Substitutions in a nanobody against a Mobiluncus mulieris toxin

The target is the toxin component of a toxin-antitoxin system from Mobiluncus mulieris. The binder, a nanobody, covers a patch of strands and neighbouring loops, where aromatic side chains lie among polar and charged ones. Nothing here is measured: all structures and outcomes come from computation.

Target sequence: MSKIIPSAYKHGFTDADILCAWDNYVWQIVEVQEPPKVIRLGYDSKARALEVGGVFDSEDWLIIHAMKARKKYLQQVPMPVRGYLL

Starting nanobody: QVQLQESGGGLVQPGGSLRLSCAASGFTSSIKAMGWFRQAPGKEREFVAASRKSDGSTNYADSVKGRFTISTDNAKNTVYLQMNSLNSGDTAVYYCAASLSRRPRVTQLSDYVYWGQGTQVTVSS

Here is the predicted structure of the unmutated complex.
Amino acid sequence: MSKIIPSAYKHGFTDADILCAWDNYVWQIVEVQEPPKVIRLGYDSKARALEVGGVFDSEDWLIIHAMKARKKYLQQVPMPVRGYLL
Amino acid sequence: QVQLQESGGGLVQPGGSLRLSCAASGFTSSIKAMGWFRQAPGKEREFVAASRKSDGSTNYADSVKGRFTISTDNAKNTVYLQMNSLNSGDTAVYYCAASLSRRPRVTQLSDYVYWGQGTQVTVSS
Repeated sequence: MSKIIPSAYKHGFTDADILCAWDNYVWQIVEVQEPPKVIRLGYDSKARALEVGGVFDSEDWLIIHAMKARKKYLQQVPMPVRGYLL
Repeated sequence: QVQLQESGGGLVQPGGSLRLSCAASGFTSSIKAMGWFRQAPGKEREFVAASRKSDGSTNYADSVKGRFTISTDNAKNTVYLQMNSLNSGDTAVYYCAASLSRRPRVTQLSDYVYWGQGTQVTVSS
């Protein structure tokens, strides 16, 4: 079960918003391979495009970051998929 | 962490068969899906086949359905790709990949965190 730490709440999204975007992501960007660190781009329960960051801790993901998806990550998504995030 | 090593590639005549293997080592209990992708020269890496750990379900690219079979040997942490009825369009470097996603989107390249170095398959006539 994915755990959300305090830093992920910094931008005011709830557990439900964060987990909706995390579990139902449209695109995943691998930022660090060891330990795995990713940014997932997905929609929250209110249809807002979020970037949600997680680090894998050997058993499950630790969600460390969540905010409105920024252009720098959206630009890394291939054009066909990018339309689903807008 | 997880390391993936492919083997079994080679040169084969059209209509022939090959069996690829991918041995996973390290913390393999965290893997939720294993997949095969391929990349021909000058082309994008494309999905071939995948298997989910949760229920053993499989997915295949349309271009390989009925010819390729993905299977697993959990005791050896190994996934296989049996490739039958090979044709020149199957010539590529084949990559094994592993996903840590709880709900793996197995046909998406971005879903996979770990990648092998690849094994060459050449179908020549």

Numbering runs sequentially along each chain, without an antibody scheme. The nanobody engages mainly through its third binding loop, CDR3, which holds every substituted position except 30, in CDR1. Each trial is made on, and compared with, the working design, meaning the best so far.

Trial 1 is S110D. The binder's S110 rests against target W27 and Q28 and hydrogen bonds with Q28, partly backbone to backbone. If S110D is introduced, the predicted verdict is a large impairment, and the variant has no reliable placement on the target. A carboxylate is costly to strip of water, so it probably sits badly this close to an aromatic ring and the target backbone.

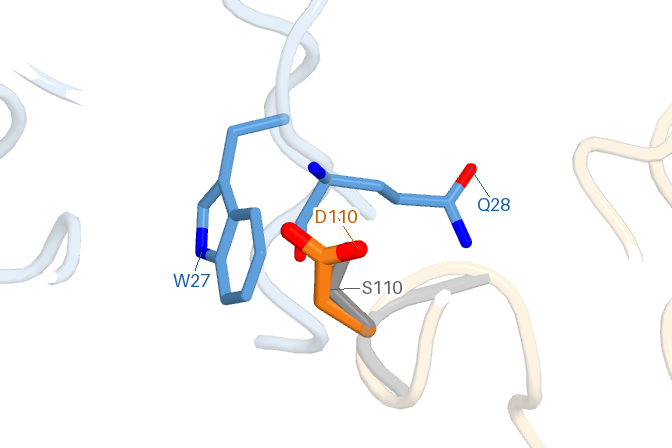
S110D laid onto the earlier pose beside target W27 and Q28, with the old side chain gray, the new one orange and target residues blue. Here and below, any dashes link polar atoms that lie close in one sampled model; a bond that most other predictions lack is treated as absent in the text.

Trial 2 combines S30E and R105E. S30 touches target F56, while R105 lies against target Y25 and hydrogen bonds to its backbone. With this pair, predicted binding comes out weaker than for the working design. No dependable pose emerges. Both substitutions put negative charge beside an aromatic ring, and either could be responsible.

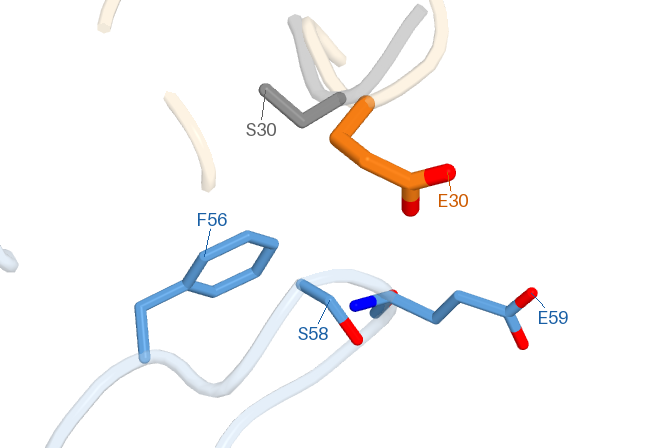
S30E with target F56, S58 and E59.

Trial 3 combines R103E and R105I. R103 hydrogen bonds to target N24, and R105 holds target Y25 as before. The computed verdict is greatly reduced binding, with the docking left uncertain. Losing both arginines removes hydrogen bond donors from this edge, and the glutamate may also be repelled by the target's nearby D23.

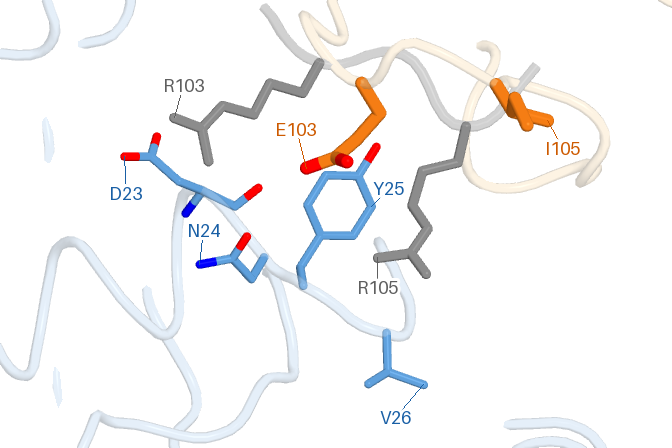
R103E and R105I laid onto the earlier pose near target D23, N24, Y25 and V26.

Trial 4 combines S101Y and Y114N. S101 hydrogen bonds to target R40, and Y114 leans on target P36. This variant is predicted to bind far less tightly than the working design, and it finds no convincing pose. Tyrosine may be too bulky for the serine's place, while asparagine gives up a ring that suits proline.

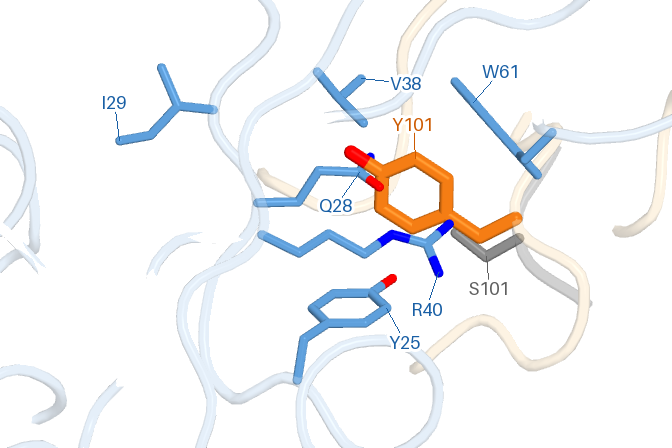
S101Y laid onto the earlier pose among target residues including Y25, Q28, R40 and W61.

Trial 5 combines S101P and R102Y. S101 has its bond to target R40, while R102 only grazes target M1, S2 and D60. Our model suggests that the pair severely hinders recognition, leaving the placement unresolved. Proline cannot donate a hydrogen bond and constrains the loop, and tyrosine removes a positive charge near an aspartate. The two effects cannot be separated.

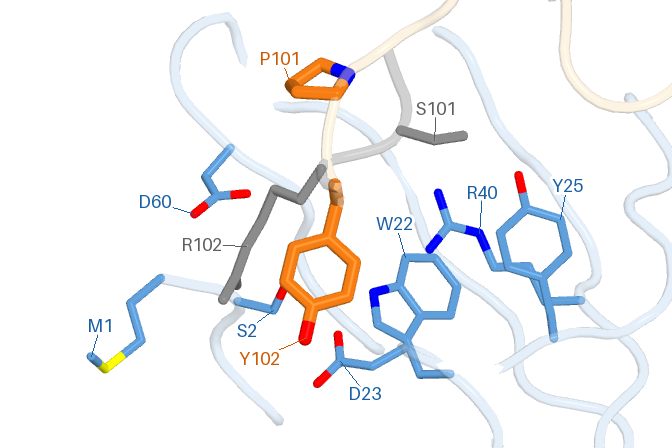
S101P and R102Y laid onto the earlier pose near target residues including D23, Y25, R40 and D60.

Trial 6 is Q108F. Q108 lies against target W27 and hydrogen bonds to the backbone of target V26. If Q108F is introduced, the predicted verdict is improvement. F108 contacts both W27 and V81, and covering this hydrophobic patch with a ring apparently outweighs the lost bond. Nearby, the binder's R103 takes over the bond to the Y25 backbone from R105, while the binder's S101 releases R40 and its L100 leaves P36. Q108F joins the working design.

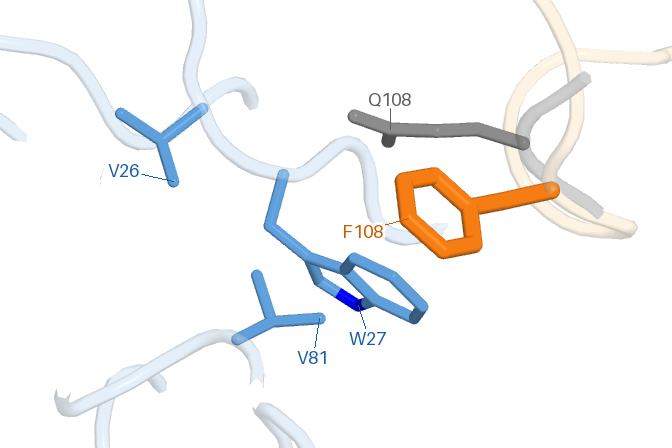
Q108F with target V26, W27 and V81.

Trial 7 is R103Q. R103 now rests on target Y25 and bonds to the backbone of Y25 and V26. With R103Q, computed binding comes out about equal to the working design. Q103 makes no lasting contact, and F108 slips off W27. However, the binder's L100 regains P36 and its S101 switches from Y25 back to R40, which may compensate. The substitution is not kept.

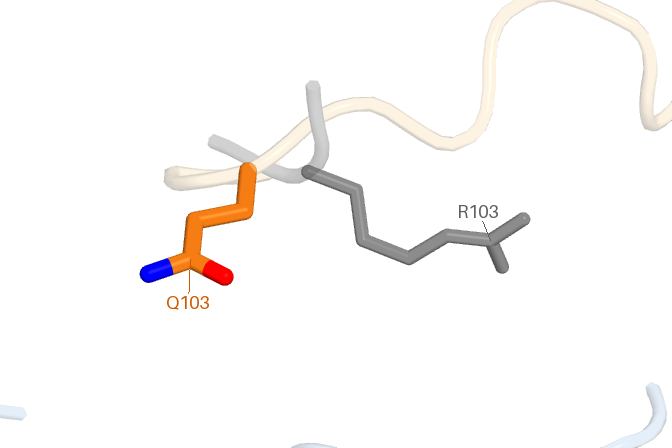
R103Q with the old binder laid onto the new pose, and no target residue close enough to draw.

Trial 8 combines R103H and R105I. R103 holds target Y25 and V26, while R105 no longer has a stable partner. The predicted verdict is improved binding. H103 keeps the bond to the Y25 backbone and fits against N24, Y25 and R82, while I105 just brushes R82. That target arginine also meets the binder's F108 and forms a salt bridge with its D111, and L100 returns to P36. Removing positive charge plausibly lets R82 approach, though neither substitution can be credited alone. Both are carried forward. R105I was also in trial 3, so it is evidently not harmful in every setting.

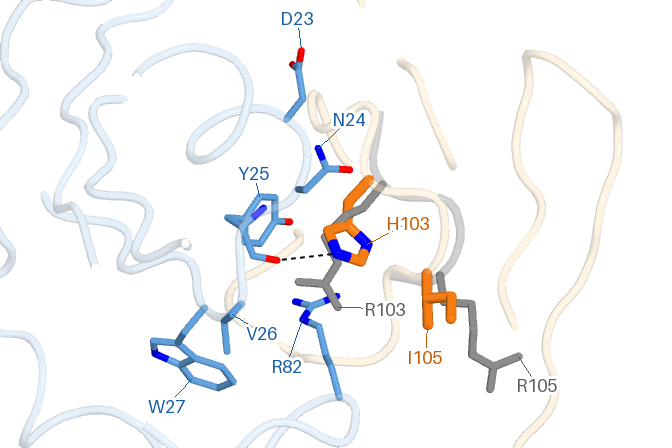
R103H and R105I with target residues including N24, Y25, V26 and R82.

Trial 9 combines S30I and F108L. S30 touches target F56, and F108 spans target W27, V81 and R82. This variant is expected to bind less tightly than the working design. I30 still meets F56, but L108 reaches only W27 and R82, and the binder's Y114 leaves P36. New bonds from the binder's R102 to target S2 and D60 do not appear to make up the difference.

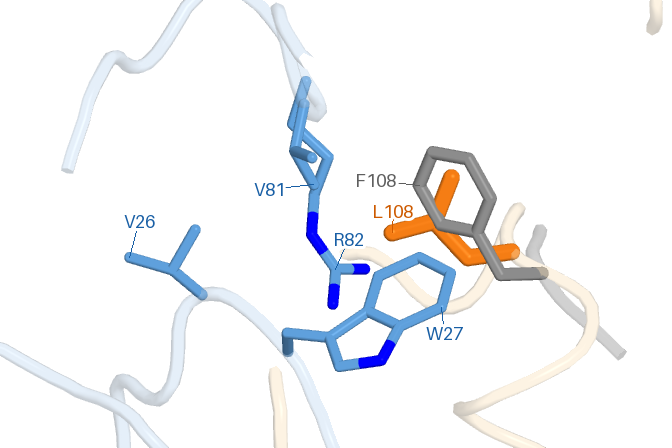
F108L with target V26, W27, V81 and R82.

Trial 10 combines F108Y and S110N. F108 spans the same patch, and S110 sits on target W27 while bonding to target Q28. Our model suggests that the pair hinders recognition. N110 preserves the serine's contacts, but Y108 retains only W27, and R82 parts from the binder's H103 and D111. The added hydroxyl may fit poorly near V81, although asparagine could share the blame.

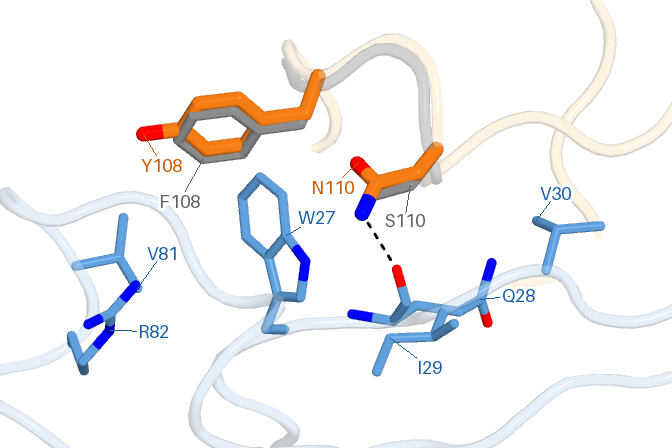
F108Y and S110N with target residues including W27, Q28, V81 and R82.

Trial 11 combines F108L and S110G, at positions that both touch target W27, with F108 also on V81 and R82 and S110 bonded to Q28. If both are introduced, the predicted verdict is a large impairment. L108 touches only W27, G110 keeps only its backbone bond to Q28, and the salt bridge from the binder's D111 to R82 disappears. Shrinking both side chains probably leaves this patch too thinly covered.

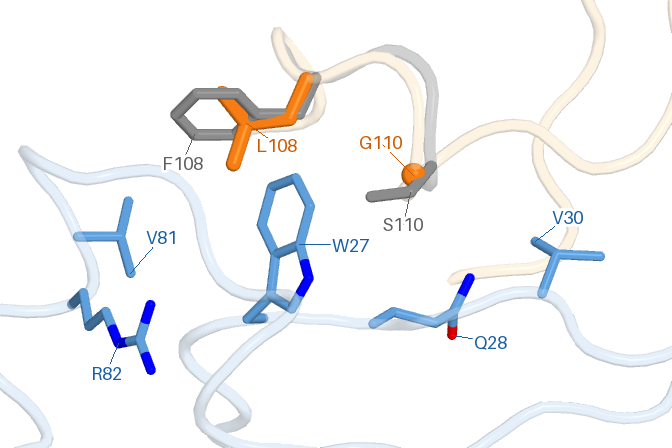
F108L and S110G with target residues including W27, Q28, V81 and R82.

Trial 12 combines H103T and V113I. H103 contacts target N24, Y25 and R82, and V113 rests on target P36. With these substitutions, modelled binding comes out weaker than for the working design. I113 adds contact with V30 and a backbone bond to Q33, but T103 only touches Y25, and R82 loses the binder's F108 and D111. The losses around R82 seem the likelier cause.

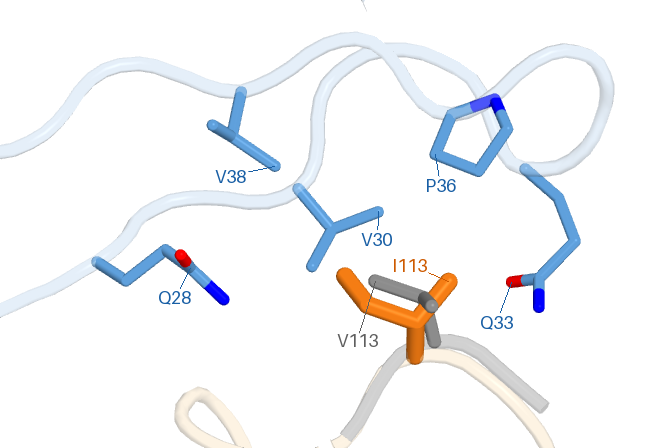
V113I with target residues including V30, Q33 and P36.

Trial 13 is F108L alone, replacing the ring that spans target W27, V81 and R82. The computed verdict is reduced binding. L108 again misses V81, even as the binder's R102 pairs with D60. Hydrophobicity alone therefore seems insufficient, and the reach and flat face of phenylalanine probably matter. This substitution could account for trial 9, while the steeper fall in trial 11 suggests that glycine adds a cost alongside leucine.

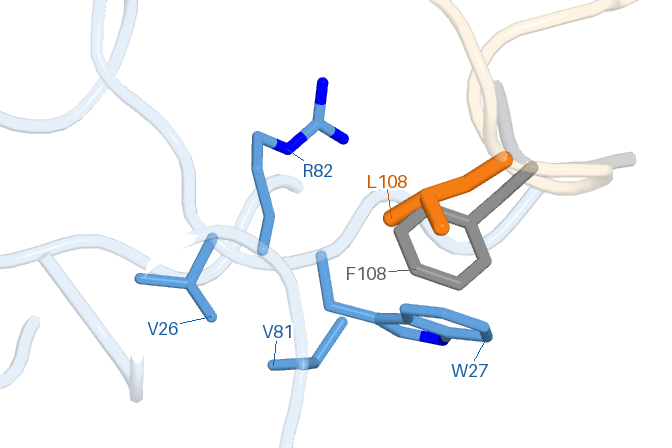
F108L with target V26, W27, V81 and R82.

Trial 14 is L100T. L100 nestles among target P36, F56 and W61 and makes a backbone hydrogen bond to W61. The L100T variant is predicted to bind far less tightly than the working design, and no trustworthy pose remains. Threonine is shorter, polar and branched near the backbone, so it likely fails to fill this hydrophobic site.

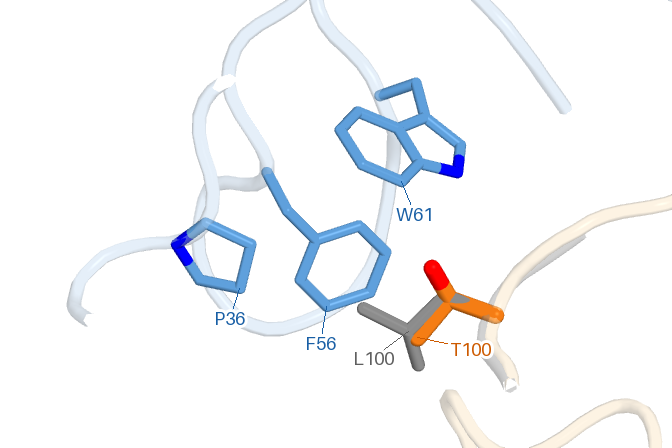
L100T laid onto the earlier pose with target P36, F56 and W61.

Trial 15 combines V106I and D111I. V106 skims target Y25, while D111 hydrogen bonds to Y25 and pairs with target R82. Our model suggests that the pair hinders recognition. The binder shifts: I111 lies on Y25 and V26, I106 has no consistent partner, and L100 leaves P36 and F56 for Y25. The aspartate's polar contacts may help hold the loop in register.

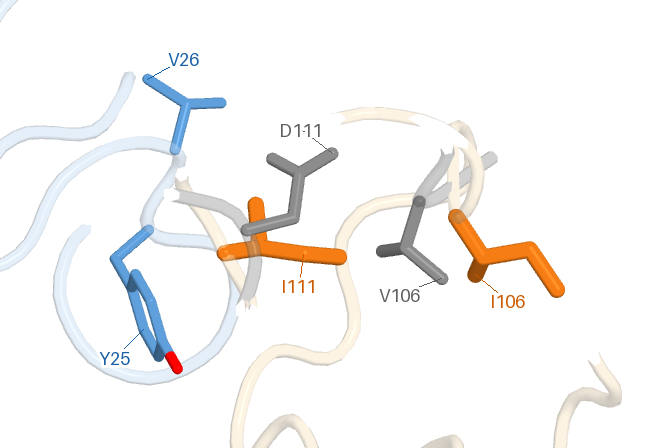
V106I and D111I near target Y25 and V26, with the old binder laid onto the new pose.

Trial 16 combines L100M and D111T. L100 occupies the site formed by target P36, F56 and W61, and D111 links target Y25 and R82. If both are introduced, the predicted verdict is little change. The pose is different, however, with M100 and T111 both lying against Y25 and bonding to it through their backbones. The tie seems to reflect another way of docking, so it does not show that the original site accepts these residues. Neither is kept.

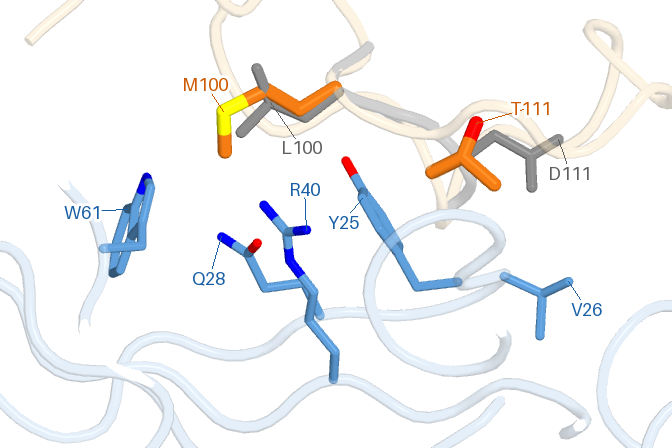
L100M and D111T near target residues including Y25, V26 and W61, with the old binder laid onto the new pose.

Trial 17 combines R102H and D111M. In the working design, R102 forms a salt bridge with target D23, and D111 engages target Y25 and R82. With this pair, predicted binding comes out far weaker, and the binder has no settled position. Giving up both charge pairings at once is a plausible cause.

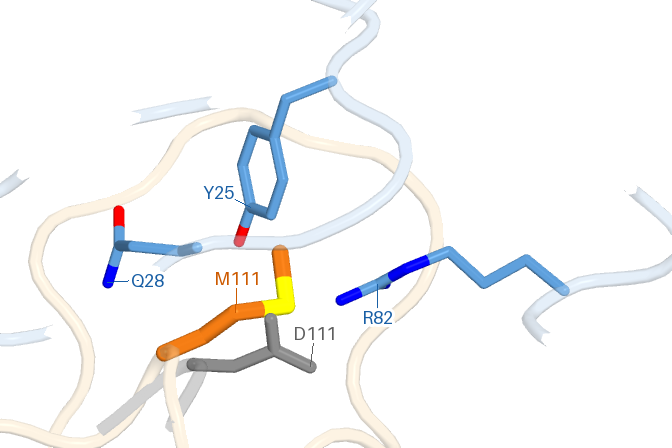
D111M laid onto the earlier pose with target Y25, Q28 and R82.

Trial 18 combines L109A and S110G. L109 has no persistent target contact, while S110 touches target W27 and bonds to target Q28. The predicted verdict is improved binding. A109 stays clear of the target and G110 keeps the backbone bond to Q28. The binder's R102 pairs with D60, while its Y114 leaves P36. These contacts do not readily explain the gain. Smaller residues may let the loop relax while F108, absent in trial 11, covers W27. Both substitutions are kept, with the credit undivided.

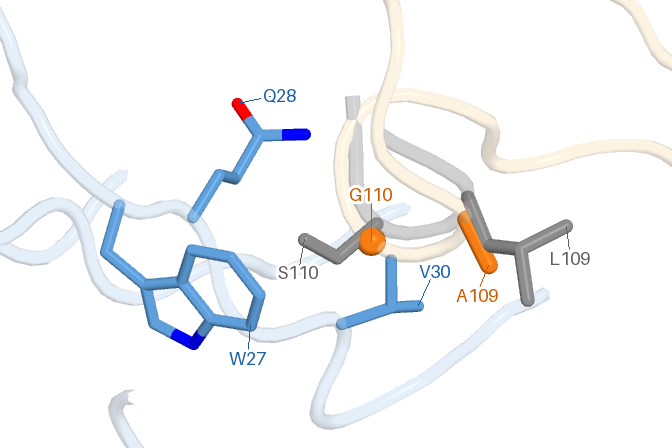
L109A and S110G with target W27, Q28 and V30.

The best design overall carries R103H, R105I, Q108F, L109A and S110G. It is predicted to bind far better than the start, with a confidently modelled interface.

Final nanobody: QVQLQESGGGLVQPGGSLRLSCAASGFTSSIKAMGWFRQAPGKEREFVAASRKSDGSTNYADSVKGRFTISTDNAKNTVYLQMNSLNSGDTAVYYCAASLSRHPIVTFAGDYVYWGQGTQVTVSS

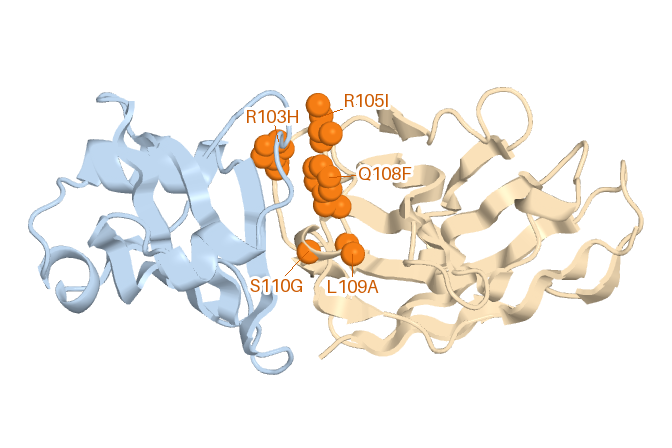
The final complex, with the target pale blue, the binder pale orange and side chains that differ from the start as orange spheres.

The predictions favor a CDR3 with two hydrophobic anchors: leucine at binder position 100 against target P36, F56 and W61, and phenylalanine at 108 across target W27 and V81. Between these patches, target Y25 is best served by a small hydrogen bonding serine at 101, histidine at 103 and aspartate at 111. Arginine at 102 offers a charge partner for target D60 or D23. Backbone bonds from 110 to target Q28 and from 113 to target Q33 complete the loop's hold, with small residues at 109 and 110 favored when F108 is present. Contacts with target R82 accompany one gain but are not steady in the final complex, so they seem optional.

The predictions argue most clearly against threonine at 100, leucine at 108 and aspartate at 110. On the weaker evidence of paired substitutions, they also discourage glutamate at 30, 103 or 105, tyrosine or proline at 101, tyrosine at 108, and hydrophobic replacements for D111.